Mutating a helical minibinder against a DUF3343 domain-containing protein

The target, a DUF3343 domain-containing protein from Anaerococcus: MDYIIYTFDSSNIAYLALDLIEKNSVRARLVPLLAEIDAGCGLCLRFEEKDREKVENIIEKSSLLYKERYRLIYKDRKPEVLNYDLS

The starting binder, 79 residues long: NNFEGMTLPEQLIELIKMYDNLQKLLVDLKRELEEEKNSEQADQEMIRLYKEAIERTKMDIKQTFIRIQLKIPEVRAAQ

A model of the two together, with the target as the first chain:
């Protein structure tokens, strides 16, 4: 299962993002920053890859500011952080 | 928030909104921690990180409350 991660400058912004995304019917979680991510407030928004475009549109319309984006995969139940770009 | 372009009453309102959001975040983090503890393959590192996030959020709540307490007299003095 592939996930998308958004990072934010503050915990308040991270919660606002979660609230916004869930109100638009996207299942998401706030997860602690992984050691590989050196960005933001210690919490990230995580949601499934299938919702990538929907979340992009929601964030753009809302003008909510994020810091960075990543892909997250679990290999042998361990997280691996990859660049956001589709390759 | 840097409060750029806000009046003092508007700044107070934003602090109160931030306080409310942080309280809701704390509830969500406690829920996530319990879900992780009860999962079939609970990850002790994730549990530790959730606990750390909870403690930081509690500190942020306290700091935001102090900022509200300090902002109230500023608003009153500007009237």
């Amino acid at each position: 299962m592939d996930y998308i991660i958004y990072t934010f400058d503050s915990s308040n912004i991270a919660y606002l993002a979660l609230d916004l995304i869930e109100k638009n019917s996207v299942r998401a979680r706030l997860v602690p920053l992984l050691a590989e991510i050196d960005a933001g407030c210690g919490l990230c928004l995580r949601f499934e890859e299938k919702d990538r475009e929907k979340v992009e549109n929601i964030i753009e319309k809302s003008s909510l500011l994020y810091k960075e984006r990543y892909r997250l995969i679990y290999k042998d139940r361990k997280p691996e952080v990859l660049n956001y770009d589709l390759s | 928030n840097n409060f750029e372009g806000m009046t003092l009453p508007e700044q107070l309102i934003e602090l109160i909104k931030m306080y409310d959001n942080l309280q809701k975040l704390l509830v969500d983090l406690k829920r996530e921690l319990e879900e992780e503890k009860n999962s079939e393959q609970a990850d002790q590192e994730m549990i530790r990180l959730y606990k750390e996030a909870i403690e930081r959020t509690k500190m942020d709540i306290k700091q935001t409350f102090i900022r509200i307490q300090l902002k109230i007299p500023e608003v009153r003095a500007a009237q």

The site on the target spans a helix (Ser11, Asn12, Tyr15, Leu16, Leu18), strands (Arg29 to Pro32, Leu43) and nearby loops that include Cys41. The binder's first helix lies against the target's helix and reaches target Leu43 and Arg29, while its second helix covers target Pro32.

All structures and outcomes here are computed predictions, and none has been measured. Each variant is built on and compared with the reference, the best design so far. Residues belong to the binder unless marked as the target's.

The binder with glutamine in place of Ile16 and asparagine in place of Lys17 should bind about as avidly as the starting design. Neither original residue, both in the first helix, holds a steady target contact, and afterward Asn17 only grazes target Asn12. The starting design remains the reference.

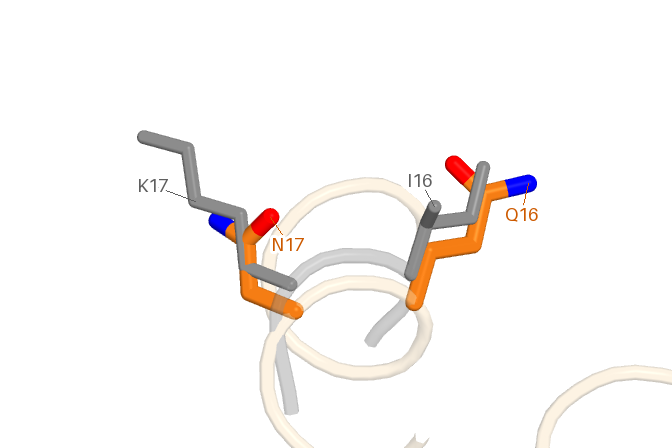
Gln16 and Asn17, with old side chains gray and new ones orange; target residues, otherwise blue, are too distant to appear. Only one of the repeated predictions is pictured each time, with dashes for its possible hydrogen bonds; a bond that most other predictions lack is treated as absent in the text.

Isoleucine in place of both Asn21 and Tyr50 is predicted to hurt binding. In the reference, Asn21 hydrogen-bonds to target Asn12 and rests against target Tyr15, while Tyr50, on the second helix, bonds to the backbone of target Leu30 and meets target Pro32. The variant cannot be placed reliably. Isoleucine's side chain can make neither hydrogen bond, so either mutation could be responsible.

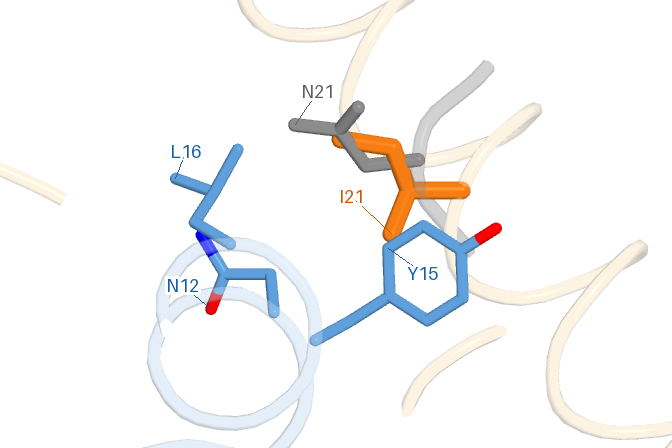
Isoleucine in place of Asn21, with target Asn12, Tyr15 and Leu16.

With glutamine in place of Leu25 and tyrosine in place of Glu32, predicted binding is essentially unchanged. In the first helix, Gln25 keeps leucine's contact with target Leu43 but loses target Ser11 and Tyr15. Tyr32 lies against target Arg29 and Leu30, and the salt bridge to that arginine passes from Glu32 to Glu35, perhaps offsetting the losses. Neither mutation is kept.

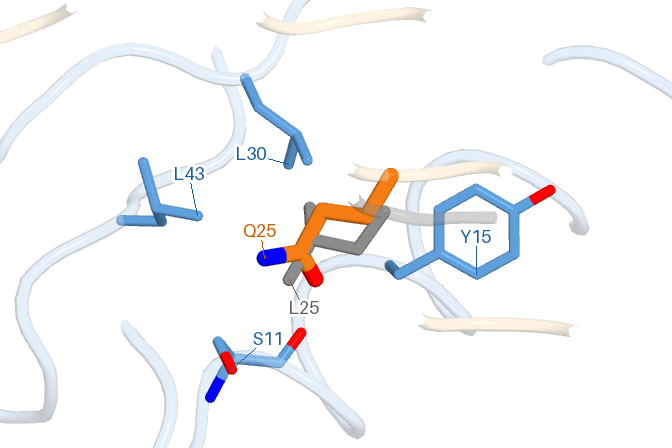
Glutamine in place of Leu25, with target Ser11, Tyr15, Leu30 and Leu43.

Relative to the reference, asparagine in place of Lys17 alone makes the modelled interaction neither stronger nor weaker. Neither side chain stays in contact with the target, which suggests that the positive charge here contributes little. The reference stands.

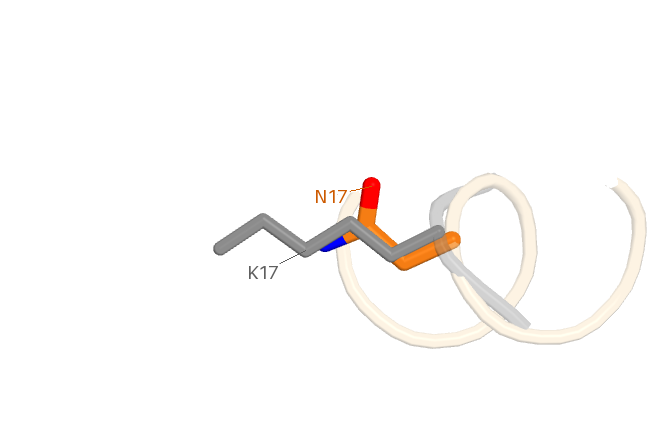
Asparagine in place of Lys17, with no target residue near enough to draw.

Glutamine in place of Asn21 is expected to leave a weaker binder. Asparagine's hydrogen bond to target Asn12 and contact with target Tyr15 give way to an uncertain binding arrangement. Glutamine carries the same amide on a chain one carbon longer, so reach and geometry appear to matter here as well as polarity.

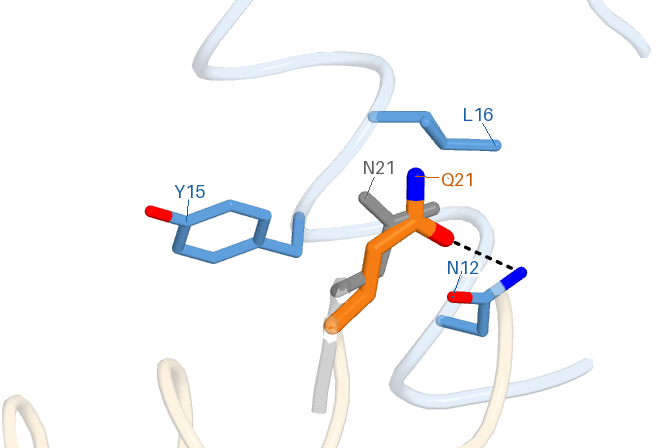
Glutamine in place of Asn21, with target Asn12, Tyr15 and Leu16.

The variant with lysine in place of Met18, leucine in place of Tyr50 and isoleucine in place of Gln69 is predicted to bind about as well as the reference. Position 18 loses its contact with target Asn12. Leu50 still meets target Pro32 but has no hydroxyl for the backbone of target Leu30, and position 69 stays off the interface. The binder also sits differently, so this tolerance may not apply to the original arrangement. The variant is set aside.

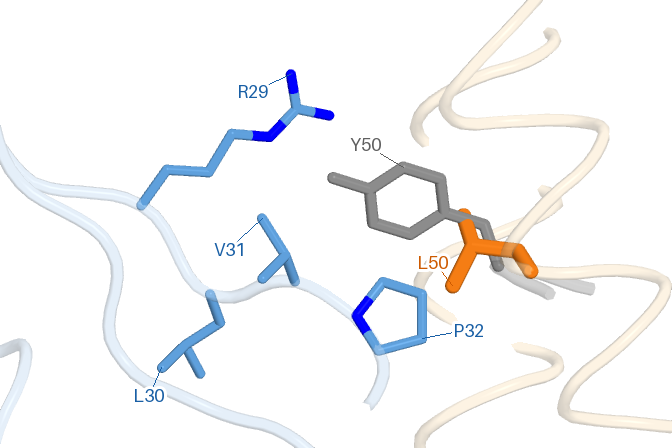
Leucine in place of Tyr50, with target Arg29, Leu30, Val31 and Pro32.

The binder with asparagine in place of both Leu25 and Tyr50, and tryptophan in place of Arg56, is expected to bind less avidly. Beforehand, Leu25 touches target Ser11, Tyr15 and Leu43, Tyr50 engages target Leu30 and Pro32, and Arg56 skims target Cys41. No dependable placement emerges afterward. Shrinking two largely nonpolar side chains to a small amide plausibly costs buried surface, though the bulky tryptophan may contribute.

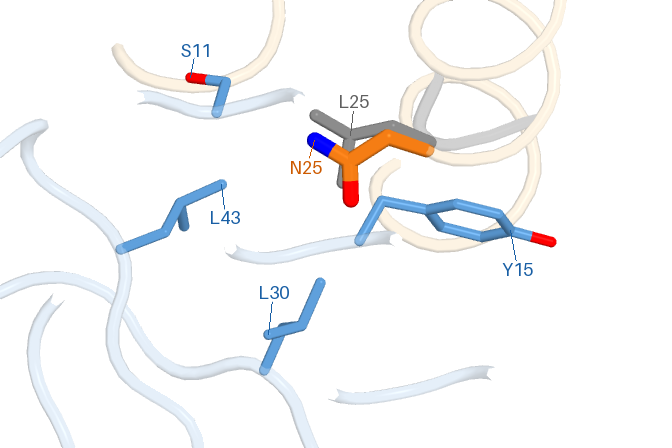
Asparagine in place of Leu25, overlaid on the reference's pose, with target Ser11, Tyr15, Leu30 and Leu43.

Proline in place of Lys24, with glutamate in place of Asp28, seems to hurt binding in the prediction. Lys24 normally lies along target Tyr15 and Asp28 brushes target Leu18, but the variant's contacts are unresolved. Proline lacks the backbone NH that hydrogen-bonds within a helix and may distort the first helix, although its effect is not separated from glutamate's.

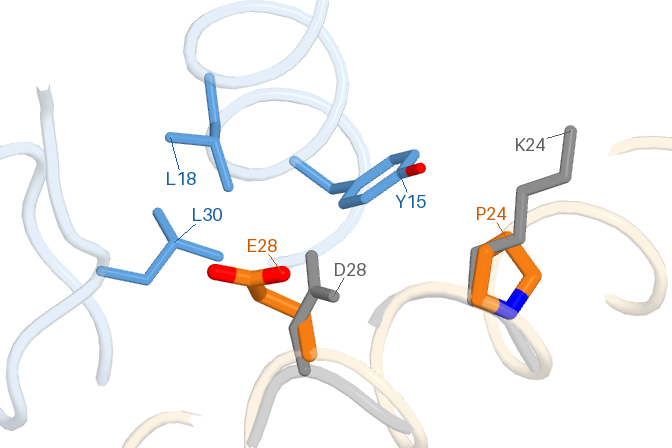
The new Pro24 and Glu28, with target Tyr15, Leu18 and Leu30.

With isoleucine in place of Gln41, leucine in place of Ala53 and glutamine in place of Asp60, computed binding is weakened. The original contacts are all marginal: Gln41 in the loop with target Arg77, and Ala53 and Asp60 in the second helix with target Leu43 and Ser11, respectively. The variant has no well-defined position on the target, and these contacts do not explain the loss.

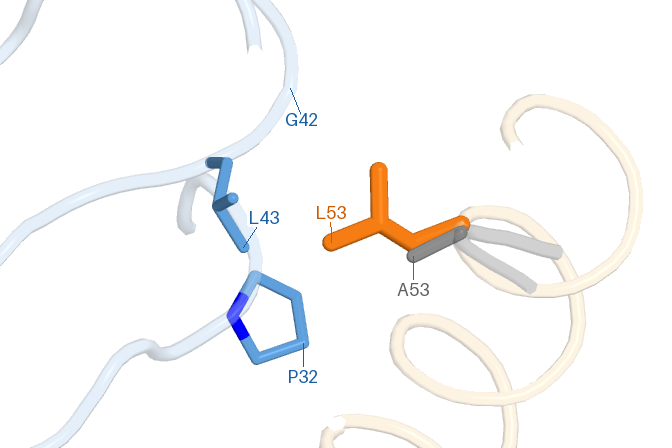
Leucine in place of Ala53, with target Pro32, Gly42 and Leu43.

Phenylalanine in place of Leu29 makes the predicted interaction weaker. Leu29, in the first helix, nestles against target Leu43, whereas the variant finds no convincing fit. Both side chains are hydrophobic, so the likely difficulty is the size and flat shape of the ring.

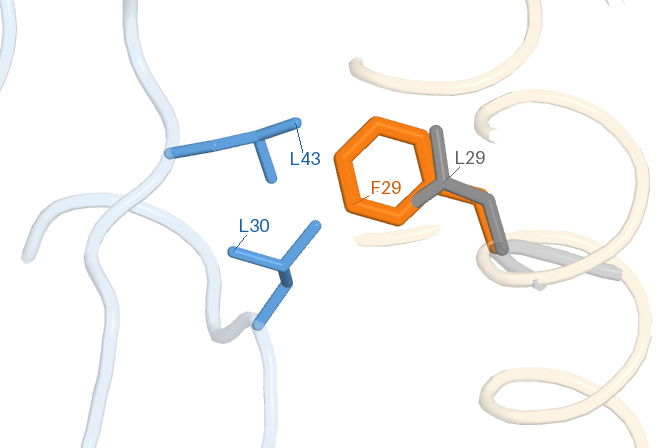
Phenylalanine in place of Leu29, overlaid on the reference's pose, with target Leu30 and Leu43.

Valine in place of Asp28 and methionine in place of Glu52 are predicted to leave a far stronger binder, which becomes the reference. Where aspartate only brushes target Leu18, Val28 settles against it, and a nonpolar group suits a leucine neighbour better than a carboxylate that is costly to strip of water. Position 52, in the second helix, has no lasting target contact either way. Valine is the likelier cause, but the mutations arrive together and each removes a negative charge.

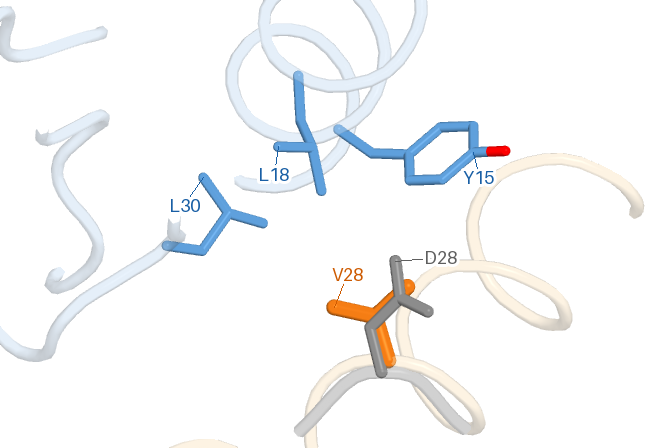
Valine in place of Asp28, with target Tyr15, Leu18 and Leu30.

Versus this reference, the variant with lysine in place of Met18, phenylalanine in place of Leu29 and glutamine in place of Arg56 is modelled as a far weaker binder. In the reference, Met18 grazes target Asn12, Leu29 meets target Leu43 and Arg56 has no steady partner on the target. The variant's placement is uncertain. Phenylalanine is the natural suspect, given its earlier effect alone, but the others may add to the loss.

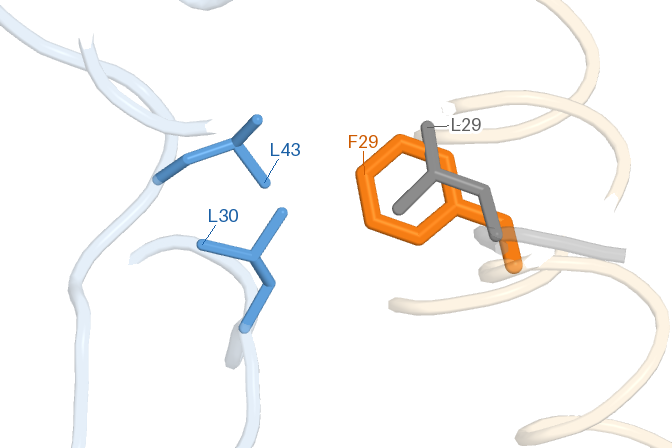
Phenylalanine in place of Leu29, with target Leu30 and Leu43.

The binder with histidine in place of Tyr19, serine in place of Asp20 and asparagine in place of Gln41 is expected to bind more avidly, and all three are carried forward. None of the new residues steadily touches the target, and position 41 gives up its faint contact with target Arg77. Elsewhere, Asn21 gains contact with target Leu16, Val28 with target Tyr15, and Glu32 with target Arg29. The first helix may be settling differently, but the contacts do not reveal why.

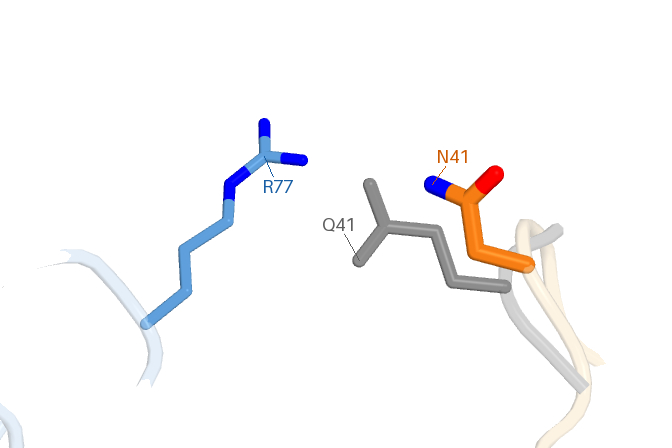
Asparagine in place of Gln41, with target Arg77.

Glutamate in place of Asp60 is predicted to help binding and joins the reference. Aspartate makes no steady contact here, while Glu60 hydrogen-bonds to target Ser11. The charge is the same, so the extra carbon probably supplies the needed reach. Leu22 also meets target Ser11 and Arg56 bonds to the backbone of target Cys41, although the contacts just gained by Val28 and Glu32 lapse.

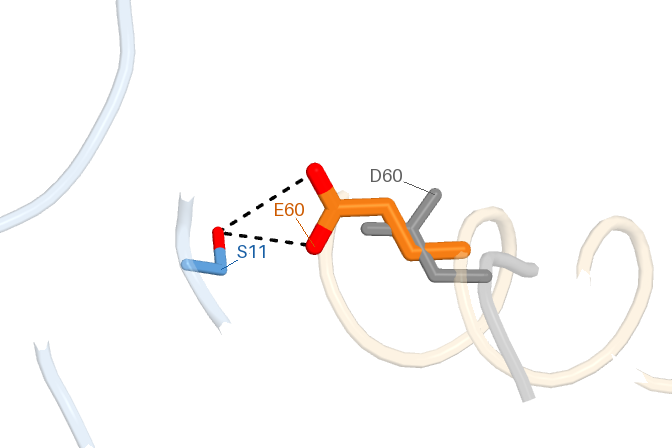
Glutamate in place of Asp60, with target Ser11.

With glutamine in place of both Met18 and Asn41, and valine in place of Ile68, computed binding is about the same. Gln18 lies against target Asn12 as methionine does, suggesting that this contact accepts a polar side chain. Gln41 again skims target Arg77, and position 68 remains off the interface. None is carried forward.

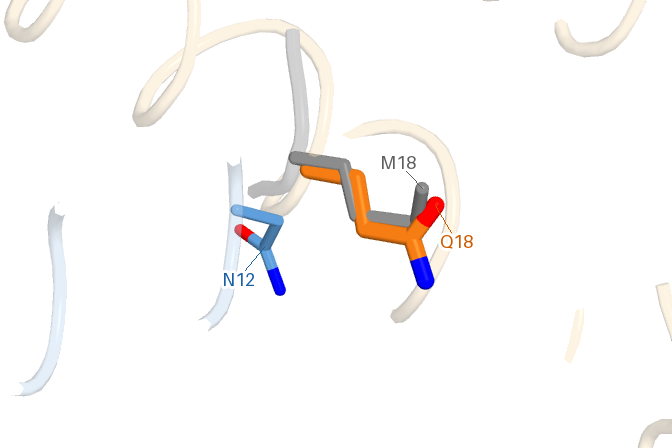
Glutamine in place of Met18, with target Asn12.

Glutamine in place of Leu22 makes the modelled interaction weaker. This first-helix position loses its contact with target Ser11, and the effect spreads: Met18 leaves target Asn12, and the hydrogen bonds from Asn21 to target Asn12 and from Arg56 to target Cys41 disappear. Leucine may help seat the helices so that other residues reach their partners.

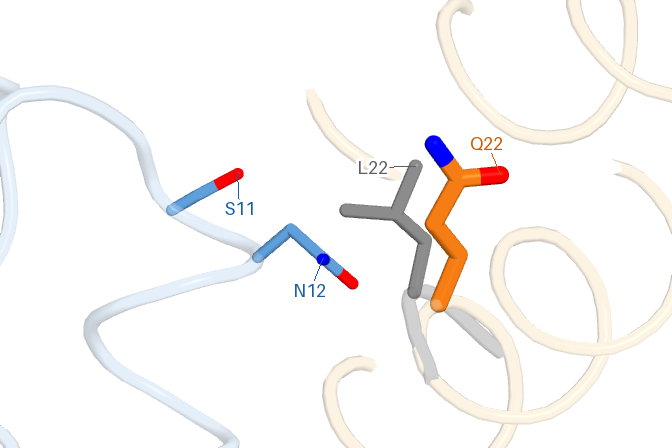
Glutamine in place of Leu22, with target Ser11 and Asn12.

Methionine in place of Asn21 is expected to leave a far weaker binder. Met21 touches target Asn12, Tyr15 and Leu16, but the hydrogen bond to target Asn12 is gone, and Leu22 shifts from target Ser11 to target Asn12. Filling the space is apparently not enough. Together with the glutamine and isoleucine variants, this points to a need for a short, precisely placed amide.

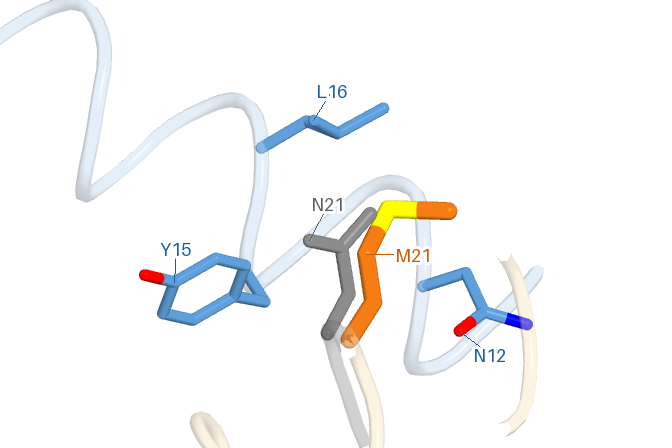
Methionine in place of Asn21, with target Asn12, Tyr15 and Leu16.

The best design overall carries His19, Ser20, Val28, Asn41, Met52 and Glu60. It is predicted to bind far better than the start, with a confidently modelled interface.

Its sequence: NNFEGMTLPEQLIELIKMHSNLQKLLVVLKRELEEEKNSENADQEMIRLYKMAIERTKMEIKQTFIRIQLKIPEVRAAQ

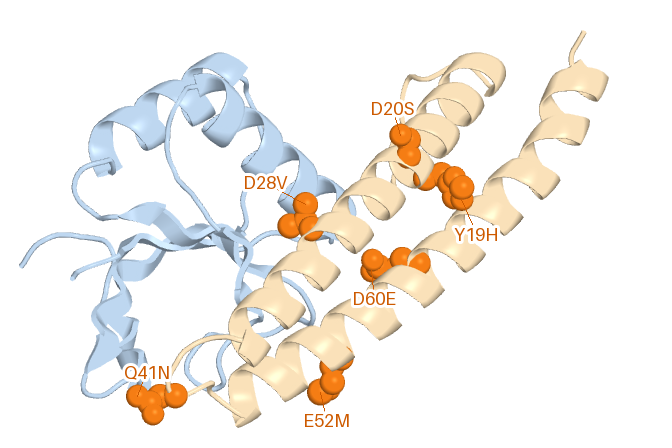
The final complex, with the target pale blue, the binder pale orange and side chains changed from the start as orange spheres.

The predictions favor a binder that combines fitted nonpolar contacts with hydrogen bonds of suitable reach. On the first helix, that means asparagine at 21 for target Asn12, leucine at 22 by target Ser11 and leucine at 29 against target Leu43. Valine at 28 appears to suit target Leu18, though its gain comes jointly with Met52. Lys24 and Leu25 cover target Tyr15, and Glu32 pairs with target Arg29.

On the second helix, the predictions favor glutamate over aspartate at 60 for target Ser11. Met46, Leu49 and Tyr50 offer nonpolar surface to target Pro32, Tyr50 also hydrogen-bonds to target Arg29 and the backbone of target Leu30, and Arg56 reaches the backbone of target Cys41. His19, Ser20 and Asn41 are favored as a group, apparently indirectly.

Positions 16, 17, 68 and 69 look permissive, and 18, 25, 32 and 50 accept some replacements in particular combinations. The predictions argue against longer or nonpolar side chains at 21, glutamine at 22, phenylalanine at 29 and, less certainly, proline within the first helix or a negative charge facing target Leu18.